Design review of a nanobody against a Sphingomonadales flavin reductase family protein

Target, the flavin reductase family protein: MTVAEPEQPGFADAYRIAQRNVASSVHLITTQHRGMPAGMTATAVCSLSFDPHSMLICVNKSASIFDTIERAGSFAINVLSEEDGDIATMFGSTKLTPLRFQSGSWSKLNGNPILQSAVANIACRTISTMDVGTHRVFAANVVAVRTRENCRPLLYKAGEYCSAETLPPLARLMAA

Starting nanobody (VHH): EVQLVESGGGLVQAGGSLRLSCVASGIAIEDEDFAWYRQPPGNERDWVATIEKDDTEYADSVKGRFTVSRDNAKNTLYLQMNSLEPEDTATYYCWDTDLFIWGQGTLVTVSS

The predicted pose of the binder on its target:
């Protein structure tokens, strides 16, 4: 087993391989300014705290959503369901930007567009930001939530969309 | 089917006035939020005004000259444009911010 370090040849590949092993929930970040919606597919999303209820997202400053989310001061996090794979692909591609809001079923939560098919929608108000390299980190308070029943979250691993399976307790016990 | 149809555009002299209409079908406008945008010849669409529930906002370039309103009984949005300038020449569009639907646009030409 070798440890790769930034100055060594092949570090970028080693880091990419490590990142491909991370399984992540797929999110859609949505916002609006002057009635014009913007959105992006994201995996760099996490819960910060339950006191206060807060979320963190990371946005590339060159992404098409960046100016809108900065000016809006608010956004929604849409935790995508397994049925949302086409929408996730659409909002993850700069070539497909003009098509992004032409499909899907949309409503509003705290003034921002939300995708109705998502497992959950989390409305956020930005409270703090920090610039790191090419990205801005947004910390935000949660101001509203909506959850759908009987749907499964969309996951992403190693370049593929996938689904989550709960490990059965009985199967685990029997294997031990 | 939801449609937005703008009308009321035309040729007008600088300093004149024009009222644009946006007639909606398939929805009740009282349940939706809207914006007016315009596209000058050879340029991108620019924001003109937003009309939401209790609030209106205007671009600095039109503030004090343009007024948005709605008539729920006629299912129609209006853009009243006063003191028109040649720089106001554009195709004007209404935009449903809930459903993400554009109208077809109406051309306004302001001659000097």
């Amino acid at each position: 087993m070798t440890v790769a370090e930034p100055e060594q040849p092949g570090f970028a590949d080693a880091y990419r391989i490590a990142q491909r092993n991370v399984a992540s929930s797929v999110h859609l970040i949505t916002t609006q300014h002057r009635g014009m919606p913007a959105g992006m597919t994201a995996t760099a999303v996490c819960s910060l705290s339950f006191d206060p209820h807060s979320m963190l997202i990371c946005v590339n400053k060159s992404a098409s959503i960046f100016d809108t989310i900065e000016r809006a001061g608010s956004f929604a996090i849409n935790v995508l369901s397994e049925e949302d794979g086409d929408i996730a692909t659409m909002f993850g591609s700069t070539k497909l930007t003009p098509l992004r809001f032409q499909s899907g079923s949309w409503s509003k939560l705290n003034g921002n567009p939300i995708l109705q098919s998502a497992v959950a929608n989390i409305a956020c108000r930005t409270i703090s930001t920090m610039d790191v390299g090419t990205h801005r980190v947004f910390a935000a308070n949660v101001v509203a939530v909506r959850t759908r029943e009987n749907c499964r979250p969309l996951l992403y691993k190693a370049g593929e969309y996938c689904s989550a399976e709960t490990l059965p307790p009985l199967a685990r016990l029997m294997a031990a | 089917e939801v449609q937005l149809v703008e009308s009321g555009g035309g040729l007008v002299q600088a300093g004149g006035s024009l009222r644009l209409s946006c007639v909606a079908s398939g929805i009740a406008i009282e349940d939706e939020d809207f914006a007016w945008y315009r596209q000058p010849p050879g340029n991108e669409r620019d924001w003109v005004a937003t009309i939401e529930k209790d609030d209106t906002e205007y671009a600095d370039s039109v503030k004090g000259r343009f007024t948005v309103s709605r008539d729920n009984a006629k299912n129609t949005l209006y853009l009243q444009m006063n003191s028109l300038e040649p720089e106001d020449t554009a195709t004007y569009y209404c935009w449903d911010t809930d459903l993400f639907i554009w109208g077809q646009g109406t051309l306004v030409t302001v001659s000097s």

The site comprised the target's strand residues Gln32, His33, Met36, Pro37, Trp106, Lys108 and Pro113 and its loop residues Arg34, Gly35 and Phe101. Numbering runs sequentially along each chain and follows no antibody scheme. All structures and binding effects described here were computed, and none was measured.

In the starting model, the nanobody's Asp33 (CDR1) and Asp98 (CDR3) formed salt bridges with target Lys108, to which Thr97 (CDR3) was hydrogen-bonded. Framework Tyr37 and CDR3 Trp95 hydrogen-bonded to the backbone of target Arg34 and Gly35, respectively, and both lay against target Met36, as did framework Trp102. Framework Trp47 rested on target Arg34, while CDR3 Phe100 occupied a hydrophobic patch. Every change below was made in the nanobody, and each mutant was built on and compared with the incumbent, the best design up to that point.

Mutant 1. Asp33Val with Phe100Trp was predicted to weaken binding greatly. Asp33 had paired with target Lys108, and Phe100 had nestled among target Pro37, Phe101, Trp106 and Pro113. Valine cannot form a salt bridge, and tryptophan may have been too large for the patch. The mutant had no reliable pose, and either change could have been responsible.

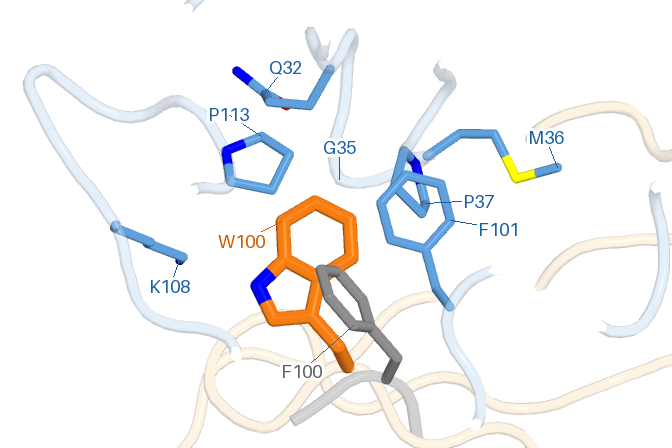
Phe100Trp near target Pro37, Phe101 and Pro113, with the old side chain in gray, the new one in orange and target residues in blue. Dashes in these pictures mark polar contacts in a single prediction; the text counts only contacts that most of the models share.

Mutant 2. With Asp98Glu, the modelled interaction got much weaker. The aspartate had both leaned on target Lys108 and paired with its charge. Glutamate kept the charge but added a methylene group, and no dependable binding mode emerged. Negative charge alone was evidently insufficient, which suggested that the reach of the side chain mattered.

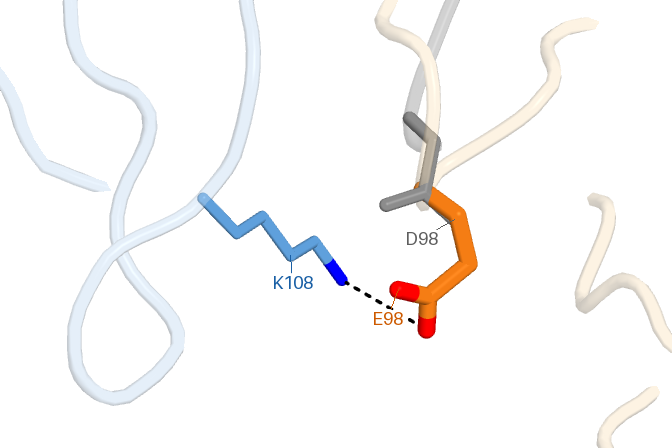
Asp98Glu beside target Lys108.

Mutant 3. Thr50Lys, in CDR2, underperformed badly in silico. Thr50 had only grazed target Arg34, yet its replacement left the nanobody without a well-defined placement. A long, positively charged side chain may have crowded or repelled the arginine, on which the nanobody's Trp47 rested.

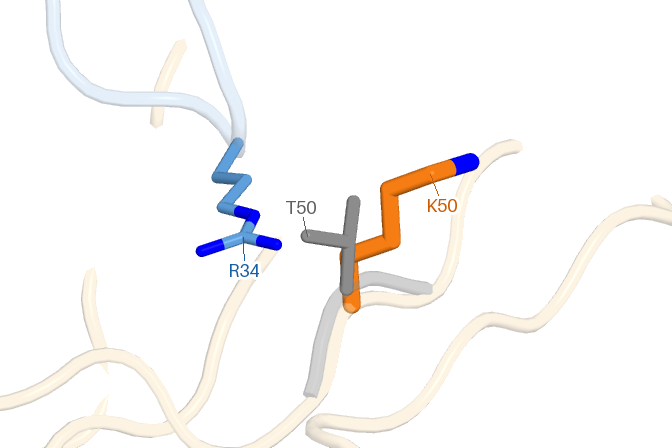
Thr50Lys near target Arg34, overlaid on the earlier design's pose.

Mutant 4. Asp98Phe was predicted to destabilize the complex severely. An aromatic ring might lie along the aliphatic stem of target Lys108, but it could not replace the aspartate's salt bridge. No convincing pose was found, plausibly because the ring offered no polar contact in return.

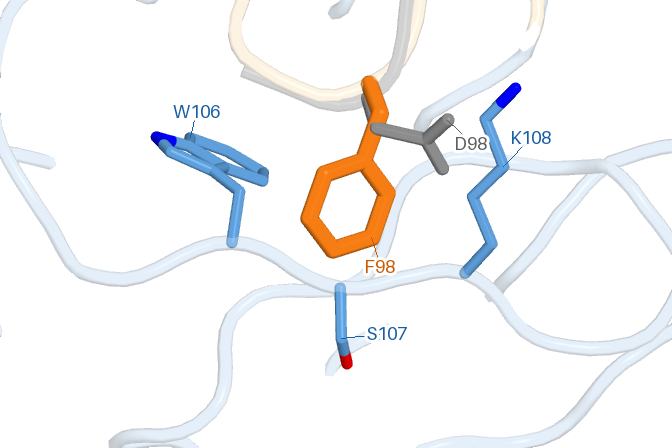
Asp98Phe beside target Trp106, Ser107 and Lys108.

Mutant 5. Predicted binding was far weaker with Thr50Glu and Thr97Asn. Glutamate might have been expected to suit the neighboring target Arg34, but the mutant's placement was too uncertain to show any pairing. Thr97 had sat against target Gly35 while hydrogen-bonding to Lys108, and asparagine, though polar, has a different shape and reach. The effects of the changes could not be separated.

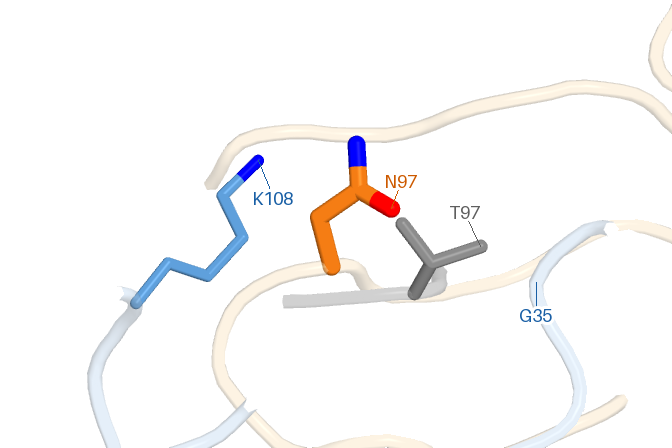
Thr97Asn near target Gly35 and Lys108.

Mutant 6. Phe100Ile on its own made the modelled interaction much weaker. The flat phenyl ring had fitted against the target's Pro37, Phe101, Trp106 and Pro113, the kinds of residue that pack well with aromatics. Isoleucine, smaller and branched, gave no trustworthy pose. This patch appeared to need a matching shape as well as hydrophobicity.

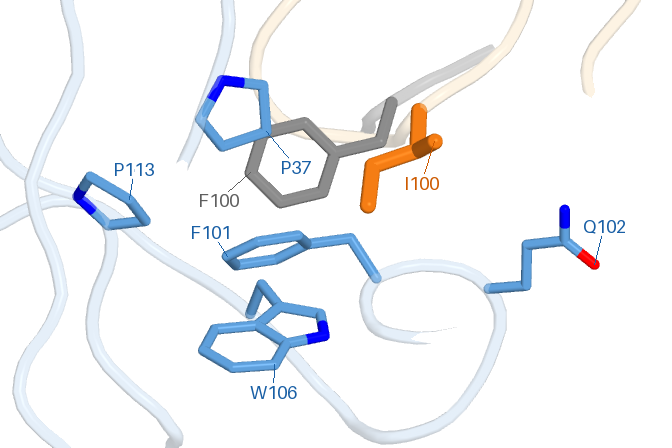
Phe100Ile near target Pro37, Phe101, Trp106 and Pro113, overlaid on the earlier design's pose.

Mutant 7. Asp33Glu, Thr97Lys and Asp98His together underperformed by a wide margin in silico. All the original residues had engaged target Lys108. The changes lengthened one acid, removed the other and put a positive charge near the lysine. Any of these might explain why the model settled on no clear pose.

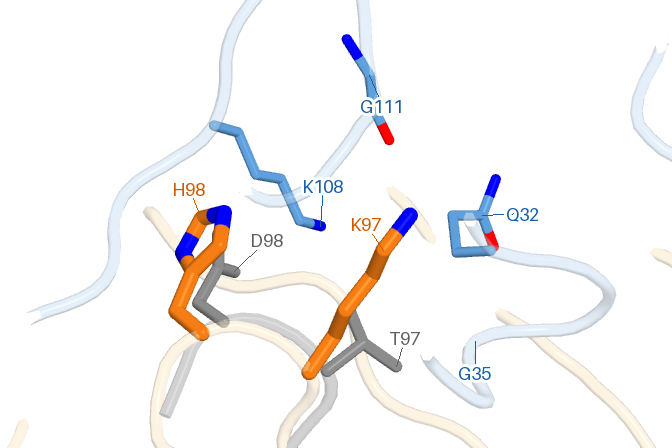
Asp98His and Thr97Lys near target Gly35 and Lys108, overlaid on the earlier design's pose.

Mutant 8. The combination of Ala35Gly, Asp98Pro and Phe100Leu was predicted to weaken binding sharply. Ala35, in CDR1, had made only marginal contact with target Arg34. Proline removed the salt bridge from position 98 to target Lys108 and could have reshaped CDR3, while leucine took the aromatic ring away from the hydrophobic patch. The resulting pose was unreliable, and no single cause could be assigned.

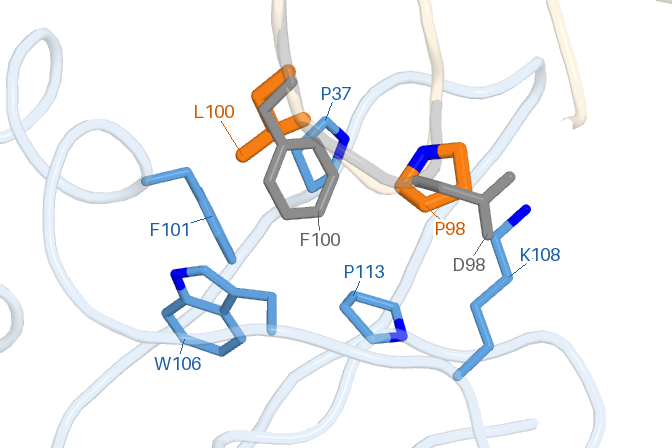
Phe100Leu and Asp98Pro near target Pro37, Phe101, Trp106 and Lys108, overlaid on the earlier design's pose.

Mutant 9. With Asp33Glu, Thr97His and Phe100Trp, predicted binding was much weaker. Each change enlarged a residue in contact with the target: Asp33 at Lys108, Thr97 at Gly35 and Lys108, and Phe100 at the hydrophobic patch. Crowding was a reasonable guess, although there was no credible pose in which to check it.

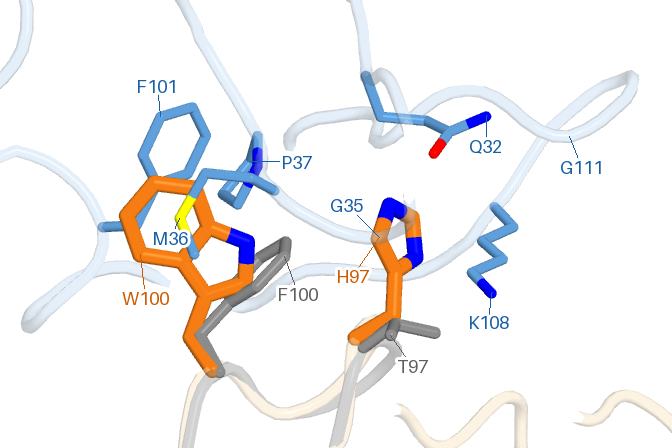
Phe100Trp and Thr97His near target Gly35, Pro37, Phe101 and Lys108, overlaid on the earlier design's pose.

Mutant 10. Phe34Tyr, in CDR1, was predicted to strengthen binding, and the mutant became the incumbent. Neither ring made lasting contact with the target, so the contacts did not explain the gain. The added hydroxyl may have helped to position the loop carrying the nanobody's adjacent Asp33.

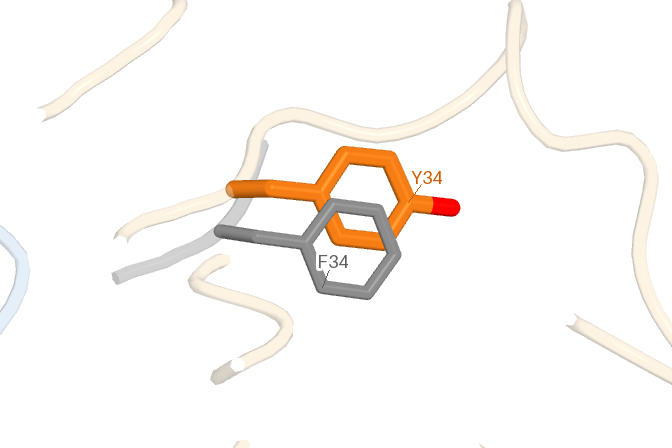
Phe34Tyr, with no target residue near enough to be drawn.

Mutant 11. Asp98Arg left predicted binding about the same, and the incumbent stayed. Position 98 lost its packing and salt bridge with target Lys108. The arginine instead hydrogen-bonded to the backbone of target Trp106 and lay against Ser107, while the nanobody's Glu52 picked up a salt bridge to Lys108. This rearrangement probably offset the loss, in a way that glutamate and phenylalanine had not. Those had been tried before Tyr34 was present, however, so the comparison was imperfect.

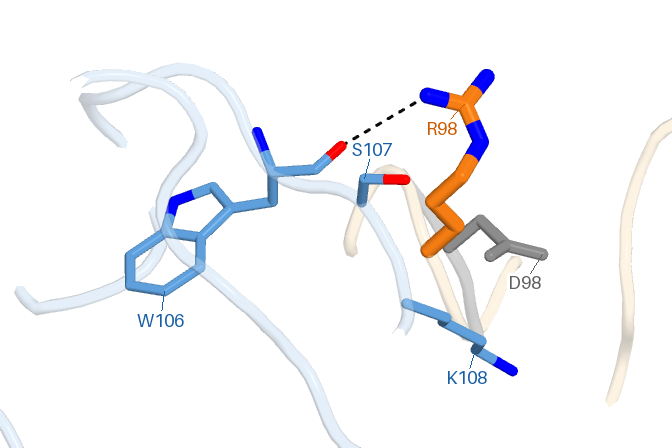
Asp98Arg beside target Trp106, Ser107 and Lys108.

Mutant 12. Thr97Gln was predicted to destabilize the complex markedly. Glutamine can form hydrogen bonds, but it yielded no dependable pose. Threonine holds its hydroxyl close to the backbone, and a longer side chain probably could not both fit against target Gly35 and bond to Lys108.

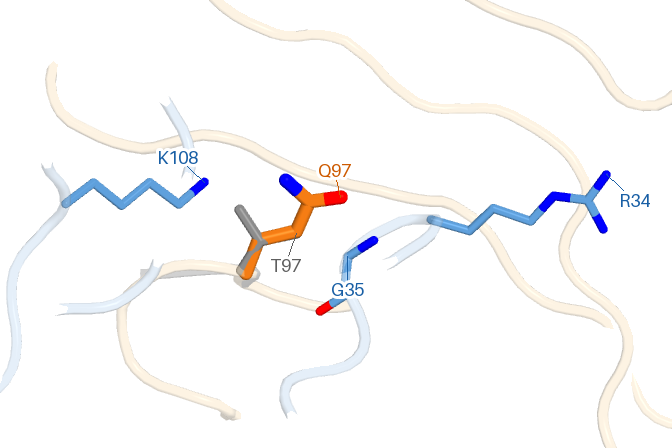
Thr97Gln near target Arg34, Gly35 and Lys108, overlaid on the earlier design's pose.

Mutant 13. The modelled interaction got far weaker with Thr50Ala, Thr97Lys and Phe100Trp, and the binding mode became uncertain. Alanine trimmed a residue that had merely brushed target Arg34. Lysine replaced a hydrogen-bond partner of target Lys108 with a like charge, and tryptophan added bulk at the hydrophobic patch. The preceding mutant suggested that losing Thr97 could suffice, but no change was isolated here.

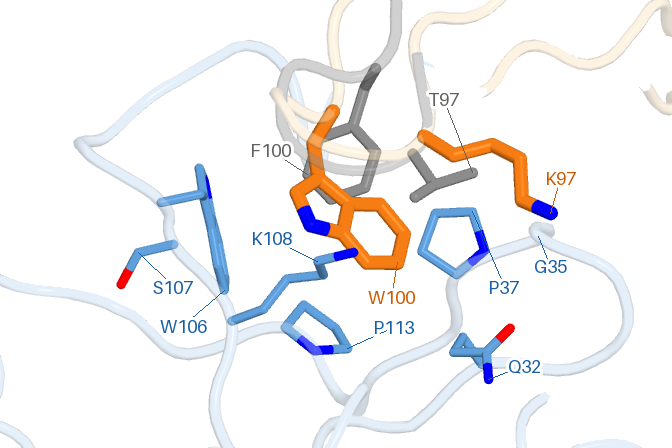
Phe100Trp and Thr97Lys near target Gly35, Pro37, Trp106, Lys108 and Pro113.

Mutant 14. Ile29Val with Glu32His outperformed the incumbent in silico and replaced it, with Tyr34 retained. Neither CDR1 position touched the target consistently, before or after. A shift in loop shape or the removal of a negative charge might have helped, but the contacts gave no explanation and neither change could be credited alone.

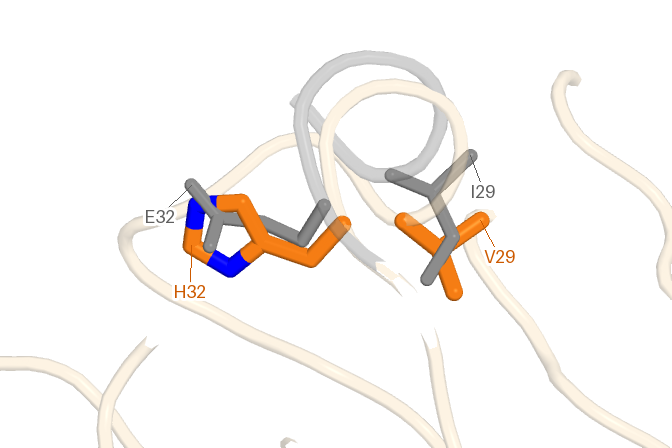
Ile29Val and Glu32His, with no target residue near enough to be drawn.

Mutant 15. Predicted binding was stronger with Glu30Ser, Thr56Ile and Leu99Ala, and all three were carried forward. They lay in CDR1, CDR2 and CDR3, respectively, and neither the old nor the new side chains kept contact with the target. Position 99 sat between the nanobody's Asp98 and Phe100, so a smaller residue might have let that loop settle more favorably. The contacts did not establish this or show which change mattered.

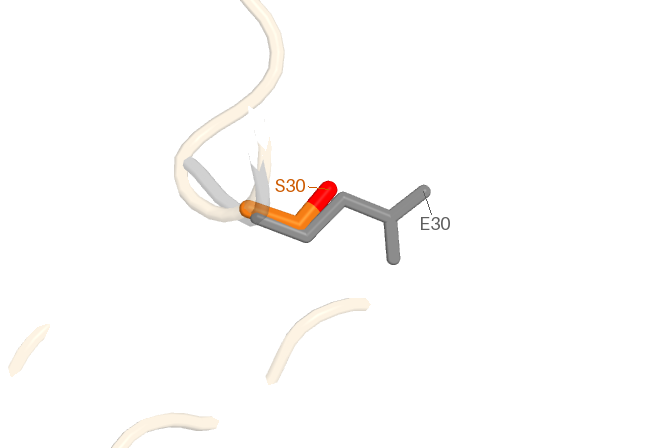
Glu30Ser, with no target residue near enough to be drawn.

Mutant 16. Thr97Met underperformed the incumbent heavily in silico and was not kept. Methionine still rested on target Gly35, but the hydrogen bond to Lys108 was gone, and a contact gained between the nanobody's Phe100 and target Pro113 did not make up the difference. Together with the glutamine result, this suggested that position 97 needed a side chain that was both short and able to hydrogen-bond.

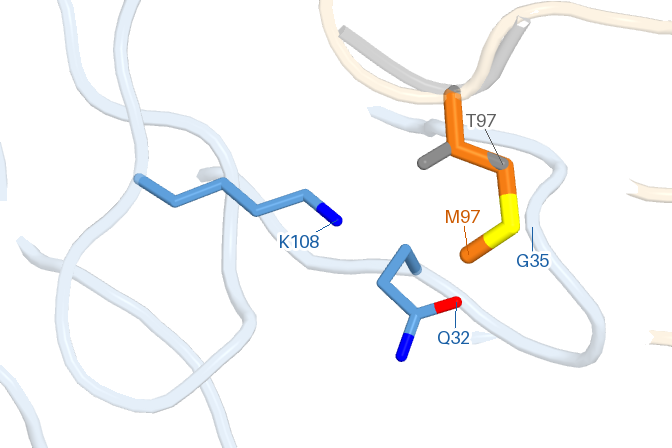
Thr97Met near target Gln32, Gly35 and Lys108.

The best design overall was mutant 15, which carried Ile29Val, Glu30Ser, Glu32His, Phe34Tyr, Thr56Ile and Leu99Ala. Its predicted binding was far stronger than that of the starting nanobody, and its interface was modelled with confidence. The contacts were nearly the original ones, except that Trp95 also packed against target Gly35 and Phe100 no longer made steady contact with target Pro113.

Final nanobody: EVQLVESGGGLVQAGGSLRLSCVASGIAVSDHDYAWYRQPPGNERDWVATIEKDDIEYADSVKGRFTVSRDNAKNTLYLQMNSLEPEDTATYYCWDTDAFIWGQGTLVTVSS

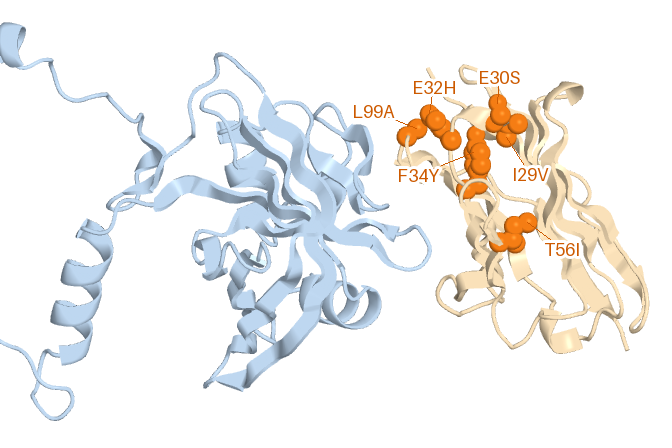
The whole final complex, with the target in pale blue, the nanobody in pale orange and the side chains that differ from the start as orange spheres.

For this target, the predictions favored short polar side chains around its Lys108, supplied by the nanobody's Asp33, Thr97 and Asp98, although Asp33 was never changed alone. Arginine was a tolerated alternative at position 98, accompanied by a salt bridge from Glu52 to the lysine. Phenylalanine at position 100 suited the patch formed by target Pro37, Phe101 and Trp106. The nanobody's aromatic Tyr37, Trp47, Trp95 and Trp102 covered the target's stretch from Arg34 to Pro37, with Tyr37 and Trp95 bonding to its backbone, but substitutes for them went untested.

The predictions disfavored longer side chains at nanobody position 97, glutamate or phenylalanine at 98, isoleucine at 100 and lysine at 50. Tryptophan at 100 appeared only alongside other changes, always with much weaker predicted binding. Every computed gain came from keeping the contact residues and varying CDR positions that made no steady contact with the target.